Reshaping an antibody interface against an Asgard HD domain protein

The target, an HD domain-containing protein from the Asgard archaea, or possibly one domain of it: MILFLVFSVNNQIEMLQNDMVGTMITDHQENAIIEFAYRIYDSLDYTHGRSHAKRTEKLAIHLAKEESANVLVSRLGALLHQYHPERVDDVDSFLKSINLDLNLRLAIIHCVECVEPETISNAKTIEAKIVFDADKLQTLGAYGLIREVCYRVHRDGINFDSAVEKAQELQEIIQPLIQTVTGKKYVSELQKEMDQFYQSFEKWSSLHFL

The starting antibody Fv: VH: EVQLQESGPSLVKPSQTLSLTCSVTGDSISSRRWSWIRKFPGNKLEYMGYISFSGSNDYHPSLKSRISITRDTSKNQHYLQLSSVTTEDTATYYCANRPVDYWGEGTLVTVSA VL: DIVLTQSPATLSVTPGDSVSLSCRASQSVRFLVHWYQQKSHESPRLLIKYTSYLESGIPSRFSGSGSGTDFTLSINSVETEDFGMYFCQQLLESPKTFGGGTKLEIK

This is the structural model for those sequences.
Amino acid sequence: MILFLVFSVNNQIEMLQNDMVGTMITDHQENAIIEFAYRIYDSLDYTHGRSHAKRTEKLAIHLAKEESANVLVSRLGALLHQYHPERVDDVDSFLKSINLDLNLRLAIIHCVECVEPETISNAKTIEAKIVFDADKLQTLGAYGLIREVCYRVHRDGINFDSAVEKAQELQEIIQPLIQTVTGKKYVSELQKEMDQFYQSFEKWSSLHFL
Amino acid sequence: EVQLQESGPSLVKPSQTLSLTCSVTGDSISSRRWSWIRKFPGNKLEYMGYISFSGSNDYHPSLKSRISITRDTSKNQHYLQLSSVTTEDTATYYCANRPVDYWGEGTLVTVSA
Amino acid sequence: DIVLTQSPATLSVTPGDSVSLSCRASQSVRFLVHWYQQKSHESPRLLIKYTSYLESGIPSRFSGSGSGTDFTLSINSVETEDFGMYFCQQLLESPKTFGGGTKLEIK
């Protein structure tokens, strides 16, 4: 409502229209984006399905609020992030086809382009950093460990002991790459949790205390 | 703050086994991976291998037949053994945590008759 | 084994110069490269982790860049304490090999 009350000066009208479009989408646009996003998740392994999409979206919204960032850009970037890298052009074409505001489209595409360790150094927006963190925080902690173990056992056919070691290695790589202040606070907490887990796991797997 | 200190003999005869200890303070060795790295005369570094938090090993293929990395979690120590040494094994030996965030001070081992 | 080739082998500079040290991998190592400095009679010191992440306590004149097979360590305005050996290491797969090193020395 407040966005519709703002004034008649051409420059200010253009800025407010851009702000309104940058913070709002129609119900049709939203439903179309969600349906488009779910197509990629439905084609991936079970650890990257729709539940991953929903968790990434929820984390992105939370991080955007904590970082005082654009919630809509962060949310939609998170929903579409799995189109990286080979299908970013598909995201651009789709968002054009539903007449998404140009500035919003460019911001979302930037999030999708920067969402991997190889590309995050190119991030020029806090929203791209938020989307990266929303995805990568899910590899950390106990939740991330179990998710990676299940993925490795399923994909690689390795036993769970080996999968735990590979999951630890992945967490060690991801921890220093977390971008946002809020994300880094979570890394510290999750690392302490995992140190205790690994010590307990070693103790009971070796049984050397007997 | 994590600290690592290597210890062991500085002189070993050819065909013997080189044995070194890495003592770790400030962290538990059962929660991390721990590596051995050596530096040859001429400033060349060689990653020798590691021991994981669970005690499993990963060794450089060229050393696999003569290297053993073990640990004692109750002493918070891990150990390097390199059998059948030659003068070509003369190097400064370092222990390190996580492939290489922290390095020990290093210990020079000379293999000489 | 993944081979890392560092160039040049020796780089002679005057304090205040800016320099770049190259590390090239025999196959893609993605972003998984660390850089280390070793001064005379000291242990190696981690400078840069994962291509571009400056380790805590390392001066901001150090930076890293690259991806895939080509990596660069840059030193903006070399200081006298910077002279020594520089090594890159790949962390993609075992063995986690090192490059042959670059010696940075005073001209």

The site was mostly helical and rich in glutamate. The heavy chain covered Val164 to Glu172 and a stretch around Tyr198 and Phe201, while the light chain reached Ile173, Pro176, Leu177 and a loop bearing Pro117 and Glu118. Antibody residues carry H: or L: and are numbered sequentially along each chain; unprefixed residues are the target's.

All structures and binding changes here were predicted by computer, and none was observed in an experiment. Each design was built on, and compared with, the best so far, called the baseline.

The first design put lysine in place of L:Phe31, and it underperformed badly in silico. The phenylalanine, in CDR-L1, had rested against Pro117, Glu118, Ile173 and Leu177. With lysine the complex could not be modelled reliably, suggesting that a flexible, charged chain suited this largely nonpolar patch poorly.

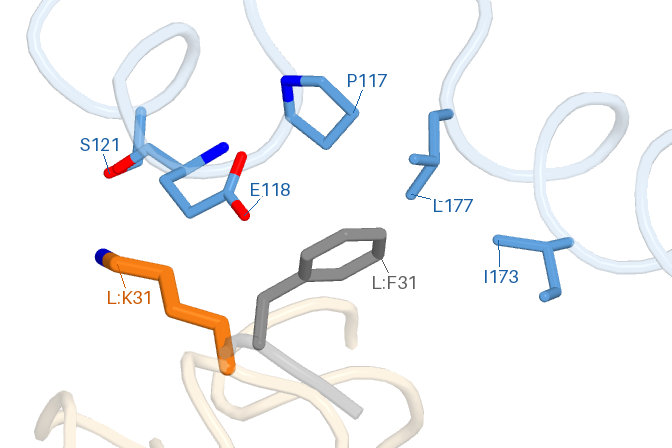
Lysine in place of L:Phe31, overlaid on the earlier pose near Pro117, Glu118, Ile173 and Leu177, with the old side chain gray, the new one orange and target residues blue. Here and below, any dashes link polar atoms that lie close in one sampled model; the description keeps to bonds found in a majority of the models.

Leucine in place of H:Phe53, with serine in place of H:Arg98, was predicted to be strongly deleterious. The CDR-H2 ring had nestled among Val164, Glu165, Gln168, Tyr198 and Phe201, whereas leucine reached only Gln168 and Tyr198. In CDR-H3, arginine and serine alike only grazed Glu172, and elsewhere H:Thr73 lost its hydrogen bond to His208. The poorly filled pocket was a plausible cause, though the changes were not separated.

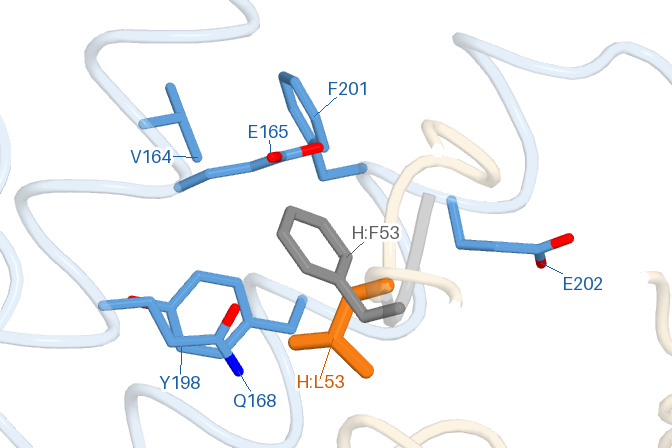
Leucine in place of H:Phe53, with Val164, Glu165, Gln168, Tyr198 and Phe201.

With tyrosine in place of H:Phe53, the modelled interface deteriorated. The new hydroxyl bonded to the backbone of Asp161, but the ring lost touch with Tyr198. The added polar contact apparently did not repay the altered fit.

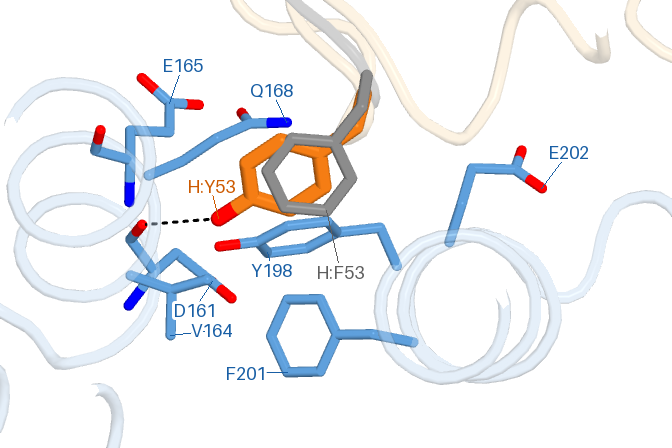
Tyrosine in place of H:Phe53, with Asp161, Val164, Tyr198 and Phe201.

Alanine in place of L:Arg30 underperformed by a wide margin in silico. This CDR-L1 arginine had formed a salt bridge with Glu118, and without it no dependable binding arrangement emerged. The charge pair probably helped anchor the light chain.

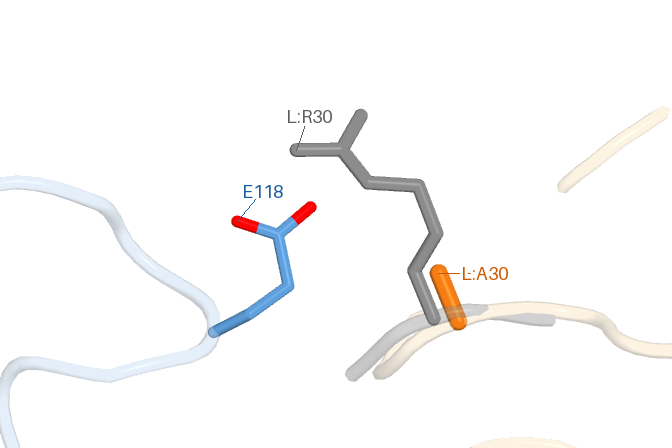
Alanine in place of L:Arg30, with Glu118.

The next design combined asparagine in place of L:Arg30 with isoleucine in place of L:Leu32, and the modelled interface deteriorated sharply. The original residues had engaged Glu118 and Ile173 respectively; the variant's placement was too uncertain to read contacts from. Losing the positive charge could have sufficed, leaving the isoleucine's effect unknown.

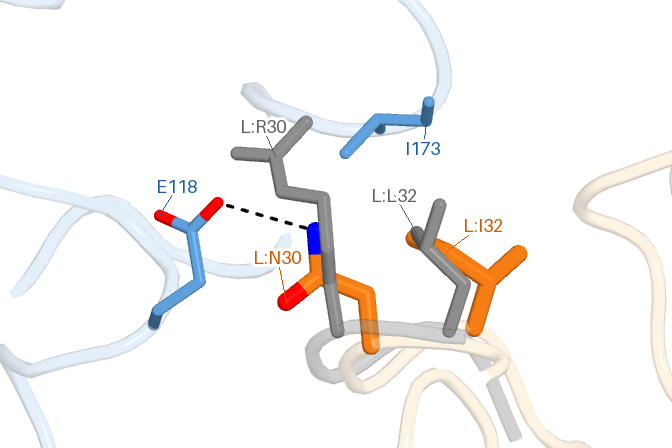
Asparagine in place of L:Arg30 and isoleucine in place of L:Leu32, with Glu118 and Ile173.

Isoleucine in place of L:Phe31, together with methionine in place of L:Tyr53, was predicted to be deleterious. Isoleucine still met Pro117 and Glu118 but fell short of Ile173 and Leu177. In CDR-L2, methionine touched Pro176, giving up the tyrosine's contact with Leu177 and hydrogen bond to Gln179. Either loss may have outweighed a new hydrogen bond from H:Tyr50 to Glu165.

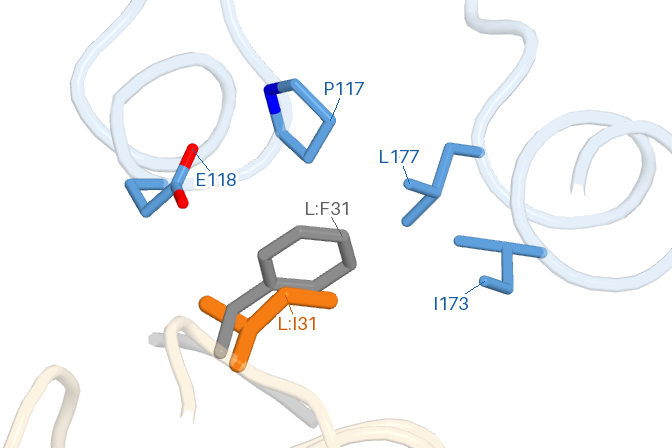
Isoleucine in place of L:Phe31, with Pro117, Glu118, Ile173 and Leu177.

A design with isoleucine in place of H:Phe53 underperformed in silico. It kept Tyr198 and Phe201 but let go of Val164, Glu165 and Gln168. H:Ser52 and H:Ser54 also lost their hydrogen bonds to Glu165, although H:Tyr50 gained one. Being hydrophobic was seemingly not enough, as the branched side chain did not span the pocket.

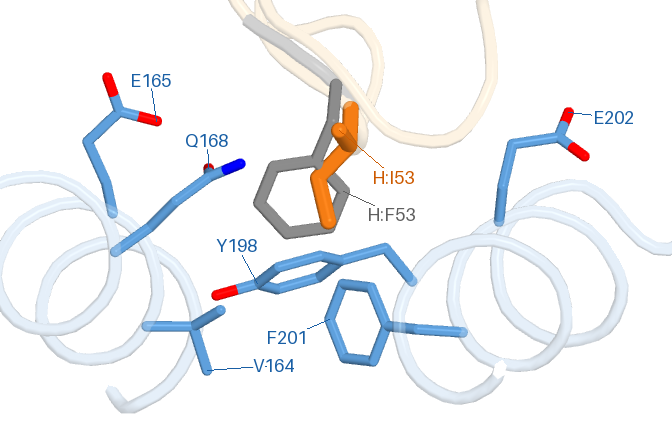
Isoleucine in place of H:Phe53, with Val164, Glu165, Gln168, Tyr198 and Phe201.

When asparagine in place of H:Arg98 was paired with tryptophan in place of L:Phe31, the modelled interface deteriorated. Tryptophan retained the phenylalanine's partners, and asparagine, like arginine, only brushed Glu172. The contacts did not explain this result, and neither change could be singled out.

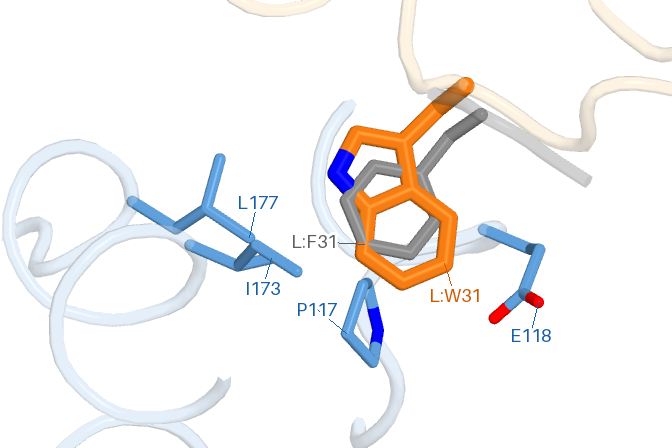
Tryptophan in place of L:Phe31, with Pro117, Glu118, Ile173 and Leu177.

Threonine in place of H:Ser52 was predicted to be neutral. Both residues lay against Glu165 and hydrogen-bonded to it, so the extra methyl group seemed tolerated. H:Ser30 gained contact with Gln199 and H:Arg33 a salt bridge to Glu169, without a clear benefit. The baseline stayed as it was.

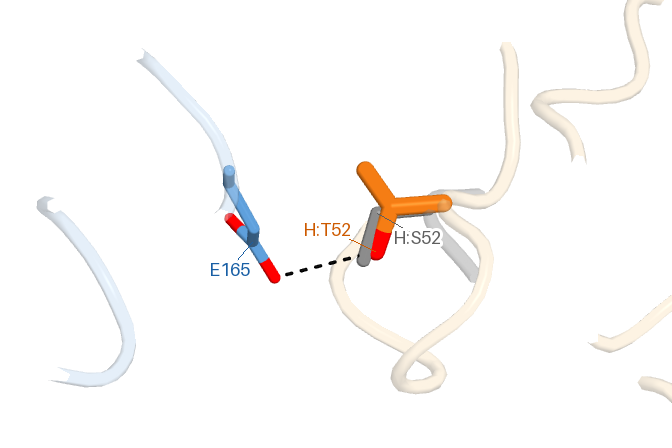
Threonine in place of H:Ser52, with Glu165.

Glycine in place of H:Arg32 underperformed in silico. The arginine had only skimmed Gln168, Gln191 and Asp195, and glycine was similarly marginal beside Gln168 and Glu172. However, H:Ser31 lost its backbone hydrogen bond to Gln168, while H:Ser28 and H:Ser52 lost close contact with Gln199 and Glu165 respectively. Glycine may have loosened CDR-H1 and unsettled its neighbours.

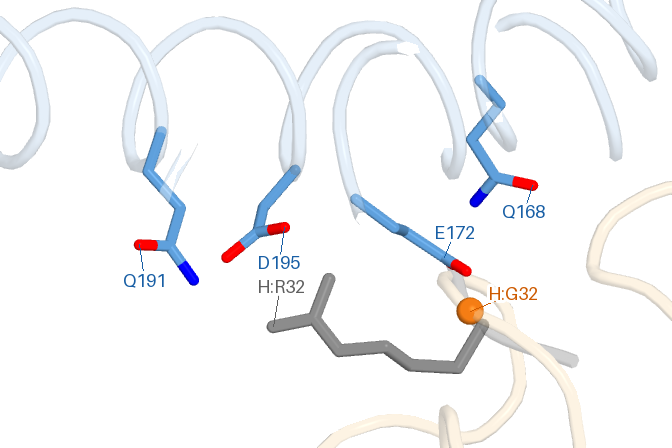
Glycine in place of H:Arg32, with Gln168, Glu172, Gln191 and Asp195.

Lysine in place of H:Arg33, alongside isoleucine in place of H:Ser52, was predicted to be deleterious. The CDR-H1 salt bridge moved from Glu172 to Glu169, and isoleucine touched Glu165 without being able to hydrogen-bond to it. The bond between H:Thr73 and His208 also disappeared. Lysine's shorter reach or isoleucine's bulk could have been responsible.

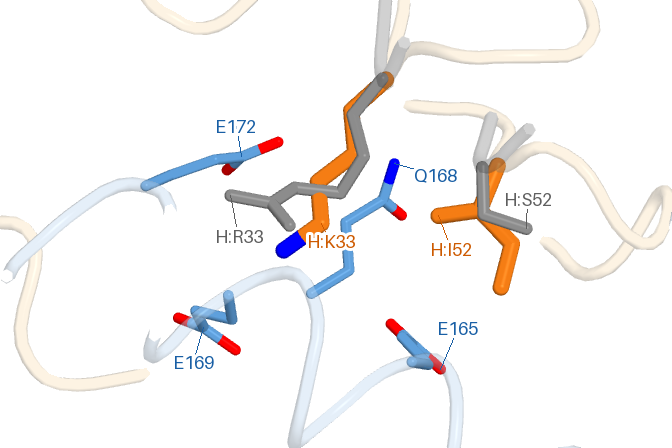
Lysine in place of H:Arg33 and isoleucine in place of H:Ser52, with Glu165, Glu169 and Glu172.

With alanine in place of H:Ser52 and threonine in place of H:Ser54, the modelled interface improved. Alanine gave up a hydrogen bond to Glu165 but stayed against it. Threonine preserved its serine's bond to that glutamate and added close contact with both Glu165 and Phe201. This snugger fit may have been the advantage, though credit belonged to the pair. H:Ser30 also met Gln199 and H:Arg33 bridged to Glu169, but those gains had appeared in the neutral design too. Both changes entered the baseline.

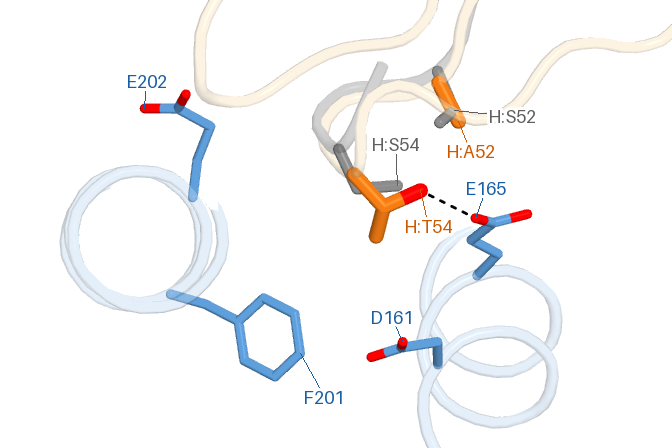
Threonine in place of H:Ser54 and alanine in place of H:Ser52, with Glu165 and Phe201.

Isoleucine in place of H:Ser31 outperformed that baseline in silico. It kept the backbone hydrogen bond to Gln168 and the contact with Asp195, and extended to Tyr198 and Gln199. H:Ser28 and H:Ser30 lost touch with Gln199, but the larger nonpolar side chain probably covered this helix better. The change was carried forward.

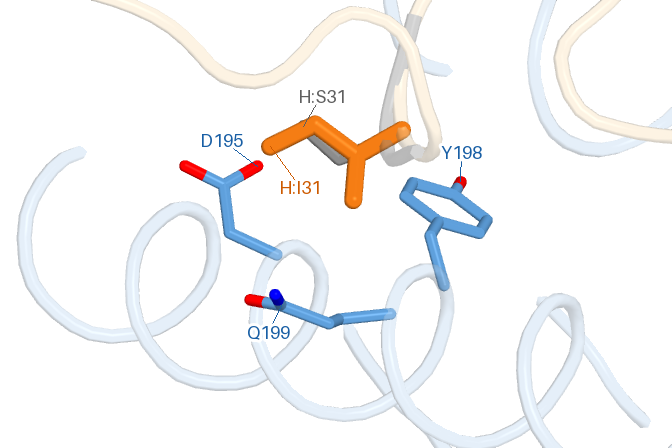
Isoleucine in place of H:Ser31, with Asp195, Tyr198 and Gln199.

Lysine in place of L:Arg30, with serine in place of L:Phe31, was predicted to be highly deleterious. Lysine remained beside Glu118 but formed no salt bridge, despite its charge. Serine made only glancing contact with Glu118 and abandoned Pro117, Ile173 and Leu177. Both losses probably mattered, in unknown proportion.

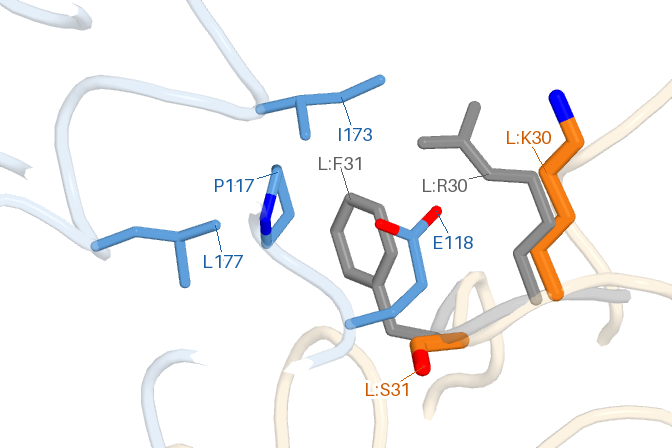
Serine in place of L:Phe31 and lysine in place of L:Arg30, with Pro117, Glu118, Ile173 and Leu177.

Alanine in place of H:Ser30 left the modelled interface about as good as before. Either residue sat against Glu202, suggesting that the hydroxyl contributed little. The baseline kept its serine.

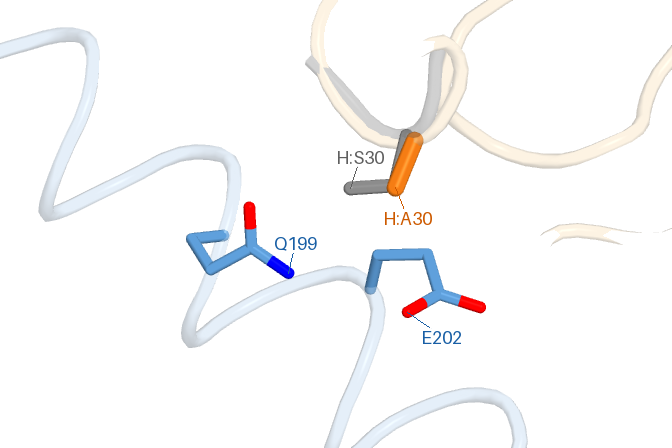
Alanine in place of H:Ser30, with Gln199 and Glu202.

Another design joined alanine in place of H:Ser30 to asparagine in place of L:Glu55, and was predicted to be neutral. Alanine again met Glu202, while neither glutamate nor asparagine at the CDR-L2 position had a lasting contact with the target. Neither change was kept.

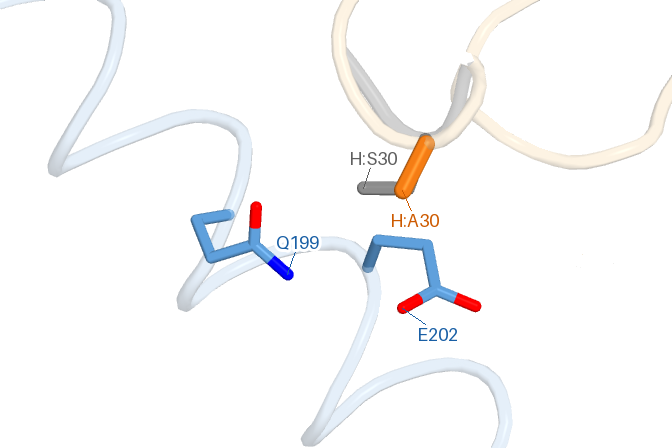
Alanine in place of H:Ser30, with Gln199 and Glu202.

The best design overall carried H:Ile31, H:Ala52 and H:Thr54, with the light chain unchanged. It outperformed the start in silico, and its interface was predicted with confidence.

Its sequence: VH: EVQLQESGPSLVKPSQTLSLTCSVTGDSISIRRWSWIRKFPGNKLEYMGYIAFTGSNDYHPSLKSRISITRDTSKNQHYLQLSSVTTEDTATYYCANRPVDYWGEGTLVTVSA VL: DIVLTQSPATLSVTPGDSVSLSCRASQSVRFLVHWYQQKSHESPRLLIKYTSYLESGIPSRFSGSGSGTDFTLSINSVETEDFGMYFCQQLLESPKTFGGGTKLEIK

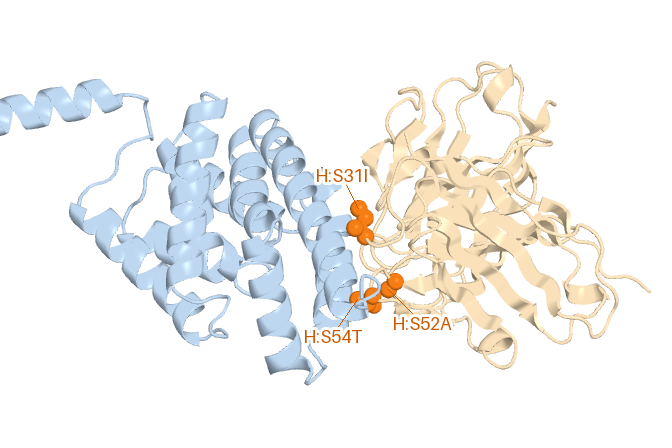
The whole final complex, with the target pale blue, the antibody pale orange and side chains that differ from the start as orange spheres.

For this target, the predictions favored phenylalanine at two anchors: H:Phe53 between Val164 and Phe201, and L:Phe31 between Pro117 and Leu177. Every design replacing either fared worse, even with another aromatic ring, though several carried a second change. Around the heavy-chain anchor, they favored nonpolar H:Ile31 against Tyr198, and small H:Ala52 paired with H:Thr54, whose hydroxyl joined that of H:Ser56 in bonding to Glu165.

They also favored arginines facing the acidic surface, most clearly L:Arg30 at Glu118. In the final model, H:Arg32 paired with Asp195, H:Arg33 and H:Arg98 with Glu172, and H:Arg71 with Glu202, while L:Lys96 met Glu169, though these were not all tested individually. H:Ser30 and L:Glu55 appeared to allow some freedom. The computed results argued against shrinking the aromatic anchors, putting glycine in place of H:Arg32, or assuming that lysine could stand in for arginine.